# A minibinder against a clostridial Fur family regulator

A phenylalanine sits in a loop between a helix and a strand of the target, a Fur family transcriptional regulator from Clostridia. Those three elements formed the site for a 66-residue minibinder. All structures were computed, and each substitution's effect was deduced from how a predicted interface was rated, with nothing measured.

Target: MVRGNYNTKQREIIIDFIHKNKKDHITADSIVDHLKNTGNPVGKATVYRFLDLLAKEGKVRKYGGVEGLSACYQYIDNDNCHMHYHLICNDCGKLFHIECTYLDKVGDHILNHHCFKMDNLKTVLYGTCEKCGAI

Starting binder: QRRRRAVMRVALLNRNGRSVEEIRNAVRDAFRHVFPGYRVIVTPIPDEDPDPDSAMFMVILEPEEQ

Backbone model:
């Protein structure tokens, strides 16, 4: 028995938004705002349920925020996200992606010397962003 | 400019039956190799992913001042 009472059109709008922003990380709140702005409002709980479903189906990757902050999601592109690392600001919870050759070297060392593969999608750095570090 | 403490969660795939301790040591060795002059602390942490072939660690890099 099908459980949900959700609109297929709303799901298509969400997927299109995620795909158009595939180079970035987006939040459930940004999706809610997008749907409101297009005349297709949907409750926050419905958006979270659909995002979690997409994550379970391997269509998006869920990134945990710091304690008390919303999760972020990114479209899974089968060839692009492994070159970036994720940085979460301890103060505002904003998610950034960075390129870091030193972390690349760590991953290469682990692979070449110990035969493990570092999972860049799940690896997260913690720091203070430029805005929060500015006084 | 200023050398700072760094904190990260590092995830690994394909344990291939190796113990968490073996992986912890491999992660520590890799970070010490790439970041000389840092003390490397590696602590296993829970991974909400149910994949038994993965492992997650908290890695702390502290500058060695002496």
């Amino acid at each position: 028995m099908v459980r949900g009472n959700y609109n297929t059109k709303q799901r298509e709008i969400i997927i299109d938004f995620i795909h158009k922003n595939k180079k970035d990380h987006i939040t459930a709140d940004s999706i809610v705002d997008h749907l409101k702005n297009t005349g297709n409002p949907v409750g926050k709980a419905t958006v979270y349920r659909f995002l979690d479903l997409l994550a379970k189906e391997g269509k998006v990757r869920k990134y945990g925020g710091v304690e008390g902050l919303s999760a972020c999601y990114q479209y899974i592109d089968n060839d692009n996200c492994h070159m970036h690392y994720h940085l979460i600001c301890n103060d505002c919870g904003k998610l950034f992606h960075i390129e870091c050759t030193y972390l690349d070297k760590v991953g290469d060392h682990i692979l070449n010397h110990h035969c493990f593969k570092m999972d860049n999608l799940k690896t997260v750095l913690y720091g203070t962003c430029e805005k929060c570090g500015a006084i | 400019q200023r050398r700072r403490r760094a904190v990260m969660r590092v995830a690994l795939l394909n344990r291939n039956g190796r113990s968490v301790e073996e992986i912890r040591n491999a992660v520590r060795d890799a970070f010490r190799h790439v970041f000389p002059g840092y003390r490397v602390i590696v602590t296993p942490i829970p991974d909400e992913d149910p994949d038994p072939d993965s492992a997650m660690f908290m890695v702390i890099l502290e500058p060695e001042e002496q």

Below, residues numbered above 100 belong to the target and all others to the binder. The binder's first strand paired with the target backbone at Asp119, Val124 and Tyr126, while its helix lay against the target helix spanning Tyr102 to His114.

## The paired strand and the Lys122 loop

The first design put aspartate in place of Arg9 and glycine in place of Ala11, both in the first strand. Its predicted affinity was higher than the starting binder's, and it became the working design. Asp9 retained arginine's contacts with Val124 and Tyr126 despite the reversed charge. Gly11 kept its backbone hydrogen bonds to Asp119 and Thr123 but gave up packing against Lys122. These contacts explained little of the gain, which could not be assigned to either substitution.

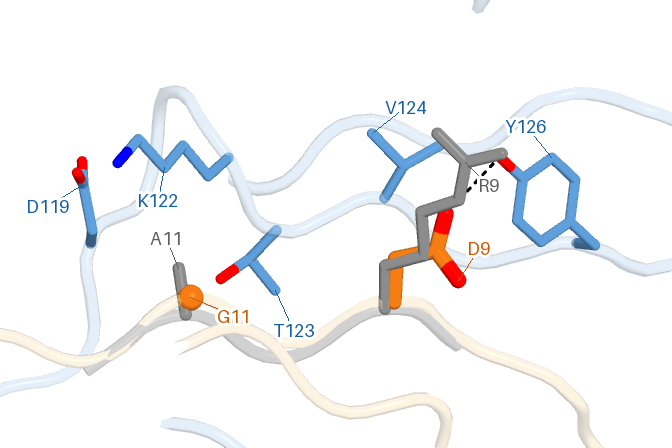
Aspartate for Arg9 and glycine for Ala11 near Lys122 and Tyr126, with old side chains gray, new ones orange and target residues blue. Dashes in these pictures mark polar contacts in a single prediction; a bond that most other predictions lack is treated as absent in the text.

With threonine in place of Ser54, in a binder loop, the predicted interaction was essentially unaffected, and serine stayed. Ser54 had hydrogen-bonded to Lys122, whereas threonine only grazed it, suggesting that the bond was dispensable.

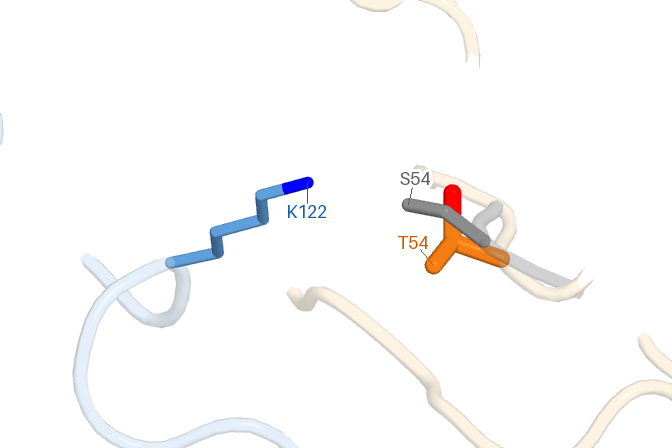
Threonine for Ser54 beside Lys122.

Glutamate in place of Asp9, methionine in place of Leu12 and threonine in place of Ser54 made for a worse predicted binder, which was dropped. Glu9 preserved aspartate's contacts, and Met12 reached Ile110 as well as Met118. However, Thr54 let go of Lys122, the Gly11 bond to Thr123 disappeared, and Asp49 lost its salt bridge to Lys122. The longer strand side chains may have disturbed the pairing.

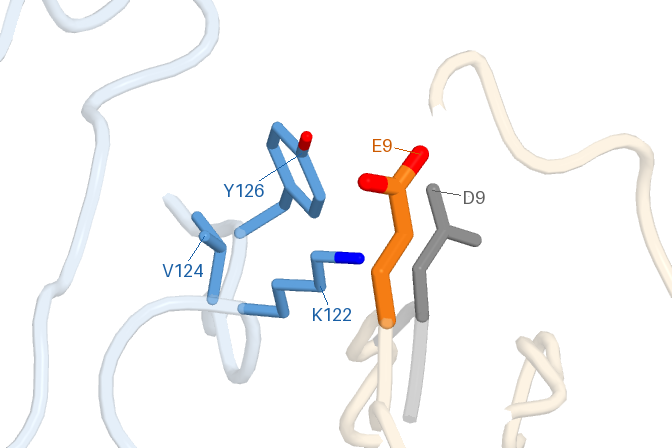
Glutamate for Asp9, with Lys122, Val124 and Tyr126.

Aspartate in place of Val7 and leucine in place of Val27 left the modelled affinity about the same, and neither was kept. Position 7 bonded to Tyr126 through its backbone, which either residue could supply. In the binder helix, leucine only brushed Ile110, as valine had.

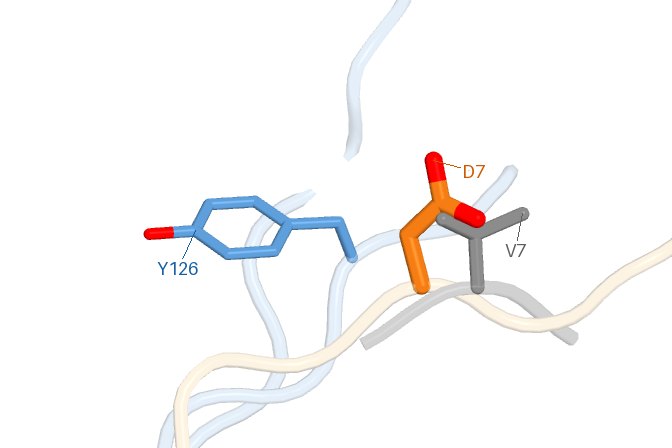
Aspartate for Val7 next to Tyr126.

## Opposite the Phe116 loop

With methionine in place of Leu13, just past the strand, the predicted interaction was favoured, and this became the working design. The backbone bond to Lys117 and packing against Asp119 remained, and methionine added packing against Lys117. Its flexible, unbranched chain plausibly lay better along the lysine's hydrocarbon stem.

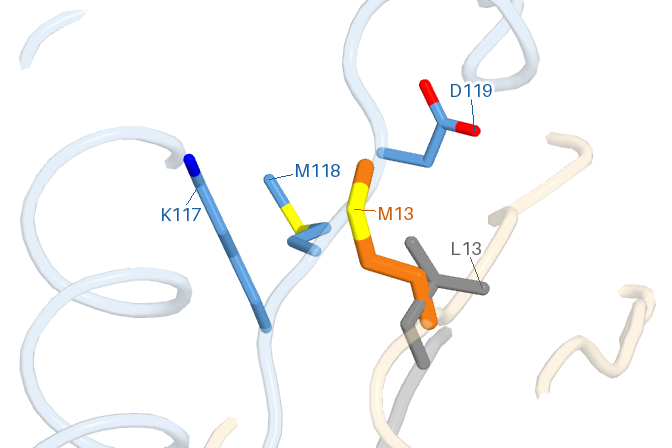
Methionine for Leu13 beside Lys117, Met118 and Asp119.

Isoleucine in place of Leu12, glycine in place of Ala30 and proline in place of Glu48 made for a better predicted binder, and all were carried forward. Ile12 packed against Phe116 and Met118 as leucine had, and loop position 48 had no lasting target contact before or after. Gly30 largely withdrew from His109 and Ile110, while neighbouring Asp29 gained a hydrogen bond to His109 and packing against His114. Removing the methyl group may have let the helices settle differently, though no substitution was tested alone.

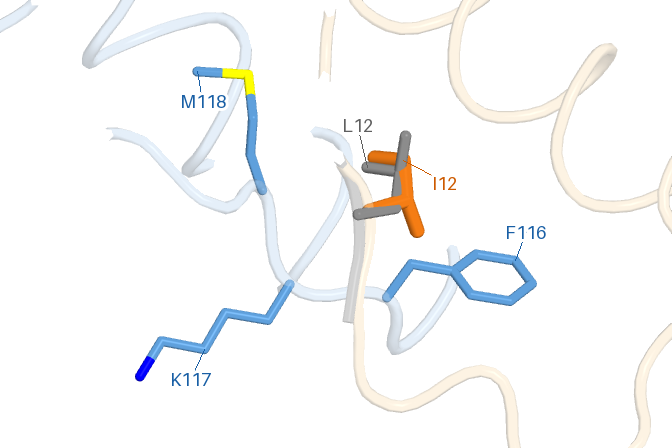
Isoleucine for Leu12, with Phe116, Lys117 and Met118.

## The hydrophobic face and the loops around Lys122

Tyrosine in place of Val10, tyrosine in place of His33 and glycine in place of Asp51 gave about the same computed affinity, so the working design stood. Tyr10 extended valine's Met118 contact to Ile110 and Thr123. Tyr33 rested against His109 like the histidine before it, and Gly51 came only faintly into contact with Lys122. The wider packing brought no net gain in this combination.

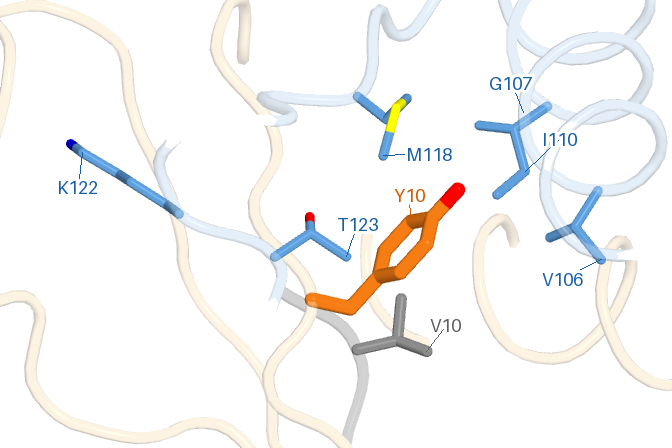
Tyrosine for Val10 near Ile110, Met118 and Thr123.

With arginine in place of Ile23, glutamate in place of Asp47 and asparagine in place of Asp49, the predicted interaction was strongly disfavoured, and the design was discarded. No reliable binding arrangement emerged. Ile23 had packed against Phe116, Asp47 had formed a salt bridge with Lys122, and Asp49 had made a backbone hydrogen bond with that lysine. A long, charged side chain in the hydrophobic contact was a plausible cause, as was altering the acidic loop.

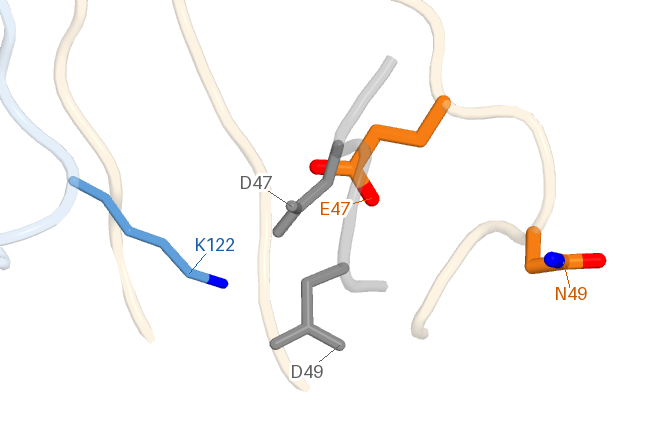
Glutamate for Asp47 and asparagine for Asp49 near Lys122, overlaid on the earlier pose.

Serine in place of Pro52 made for a practically unchanged binder in the prediction and was set aside. Proline had no stable target contact, and serine merely skimmed Lys122, while the Asp49 backbone bond was lost.

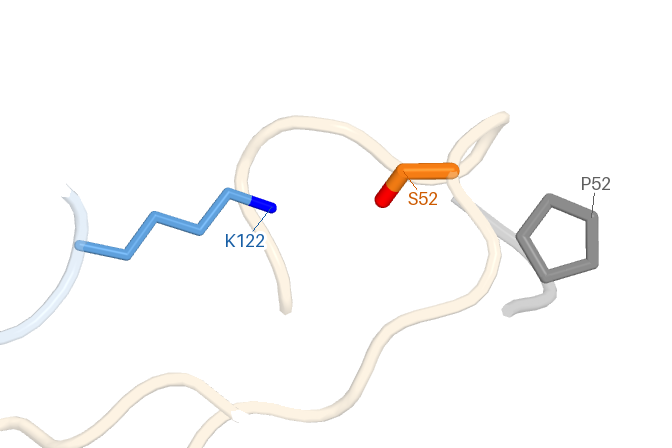
Serine for Pro52 near Lys122.

Tyrosine in place of Val10, valine in place of Ile23 and serine in place of Pro52 raised the predicted affinity, giving a new working design. Tyr10 again spanned Ile110, Met118 and Thr123, while Ile12 lost its Met118 contact. Val23 stayed against Phe116, and Ser52 hardly met Lys122. Since the tyrosine and serine had each appeared in neutral designs, the smaller Val23 may have helped accommodate the ring, but its contribution was not isolated.

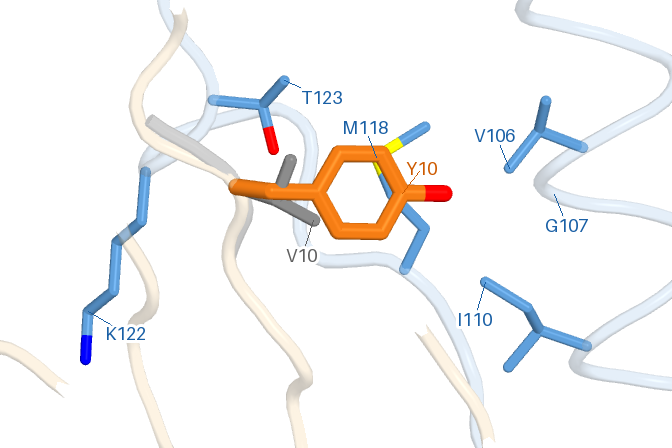
Tyrosine for Val10 among Val106, Ile110, Met118 and Thr123.

## Packing along the target helix and loop

With glutamate in place of Val27, the computed interaction was heavily disfavoured, and valine was retained. Val27 had by now come to pack against Ile110, and the variant could not be placed on the target with confidence. Burying a carboxylate against that hydrocarbon side chain was probably costly.

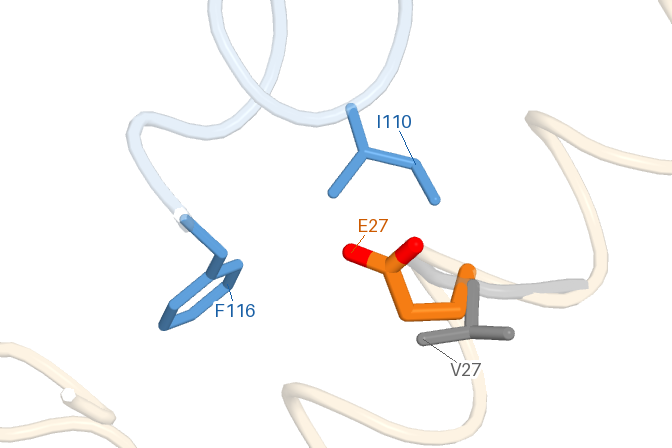
Glutamate for Val27 near Ile110 and Phe116, overlaid on the earlier pose.

Valine in place of Met8, proline in place of Ile12 and alanine in place of Gly30 made for a far worse predicted binder, with no dependable pose, and were not adopted. Met8 had reached Leu103 and Leu125, and Ile12 had rested on Phe116. Valine may have been too short, and proline, lacking an amide hydrogen, may have distorted the strand. Alanine had been accommodated at position 30 in earlier designs.

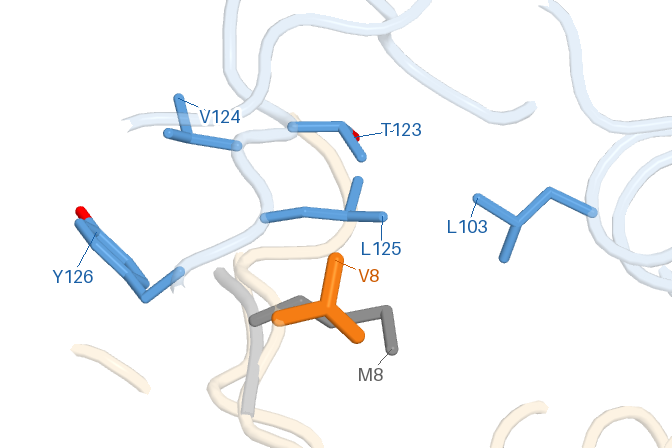
Valine for Met8 near Leu103 and Leu125, overlaid on the earlier pose.

Phenylalanine in place of Arg18 and leucine in place of Val27 lowered the modelled affinity sharply, and both were dropped. The binding arrangement became uncertain. Arg18, in a loop, had lain against Phe116, and Val27 against Ile110. Leucine had been tolerated earlier, which cast suspicion on the rigid ring at position 18, although Tyr10 might since have left less room for leucine.

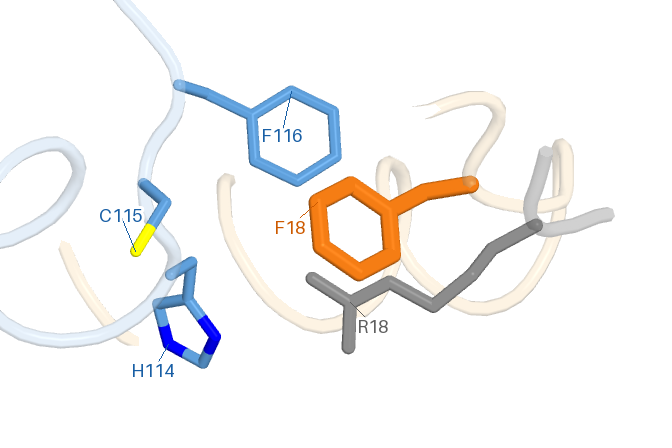
Phenylalanine for Arg18, with His114, Cys115 and Phe116.

## The two ends of the site

With glutamate in place of Met13, the predicted interaction was largely unaffected, and methionine stayed. Glutamate kept the Lys117 backbone bond and the packing against Lys117 and Asp119, despite bringing a like charge near the aspartate. An unbranched shape seemed to matter more here than charge.

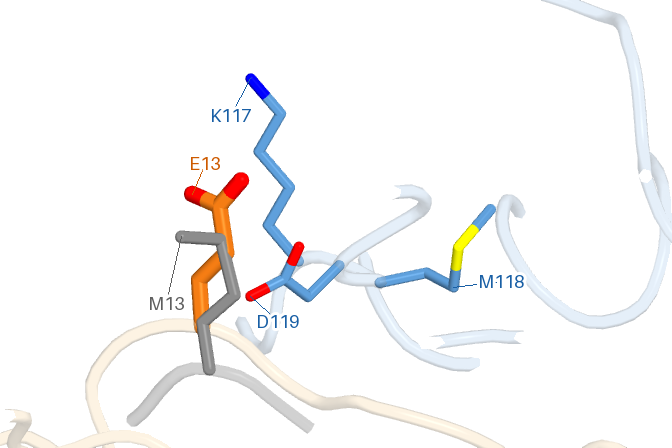
Glutamate for Met13 beside Lys117 and Asp119.

Tryptophan in place of Phe35, just after the binder helix, made for a much worse predicted binder and was not kept. Phenylalanine had packed against Tyr102 and Val106, whereas the variant found no convincing pose. The larger indole probably did not fit that space.

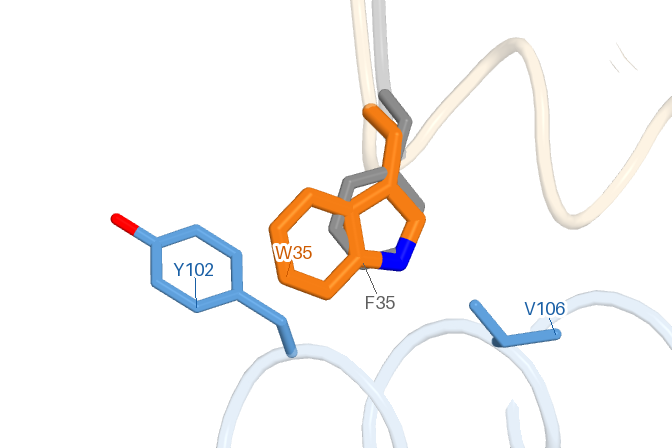
Tryptophan for Phe35 near Tyr102 and Val106, overlaid on the earlier pose.

Isoleucine in place of Met8, tyrosine in place of Ile12 and methionine in place of Arg18 gave a far lower predicted affinity, leaving the working design unchanged. Again the placement was unreliable. The original residues had contacted Leu103, Leu125 and Phe116. Branching at position 8, crowding at 12 or loss of the arginine could each have been responsible.

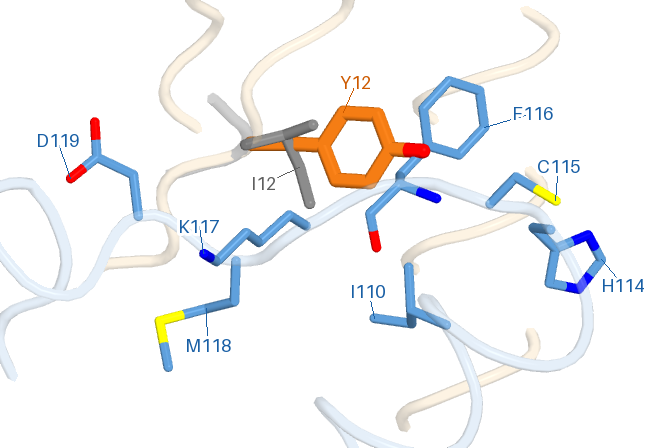
Tyrosine for Ile12 near Phe116 and Met118, overlaid on the earlier pose.

## What the site favours

The best design was the one that introduced Tyr10, Val23 and Ser52 together. It also carried Asp9, Gly11, Ile12, Met13, Gly30 and Pro48. Its interface was confidently modelled, and it was predicted to bind far better than the starting binder.

Final binder: QRRRRAVMDYGIMNRNGRSVEEVRNAVRDGFRHVFPGYRVIVTPIPDPDPDSDSAMFMVILEPEEQ

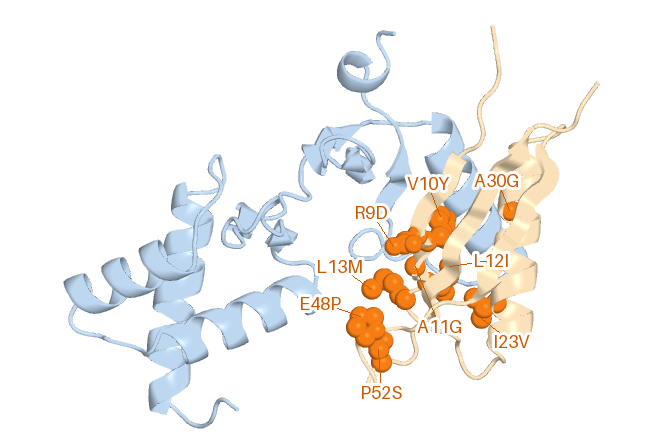
The final complex, with the target pale blue, the binder pale orange and side chains that differ from the start as orange spheres.

The predictions favoured an intact backbone pairing through binder positions 7, 9, 11 and 13, with some latitude in charge and an unbranched side chain at 13. Hydrophobic packing came from Met8 against Leu103 and Leu125, Tyr10 against Ile110 and Met118, compact aliphatic residues at 12 and 23 against Phe116, and Val27 against Ile110. Phe31, Val34 and Phe35 covered the patch around Val106. Among polar residues, Arg18 lay against Phe116, Asp29 bonded to His109 and His114, and Asp47 paired with Lys122.

The clearest things to avoid, by these predictions, were glutamate at 27 and tryptophan at 35. Arginine at 23, proline or tyrosine at 12, and replacement of Met8 or Arg18 also warranted caution, though they were seen only alongside other substitutions.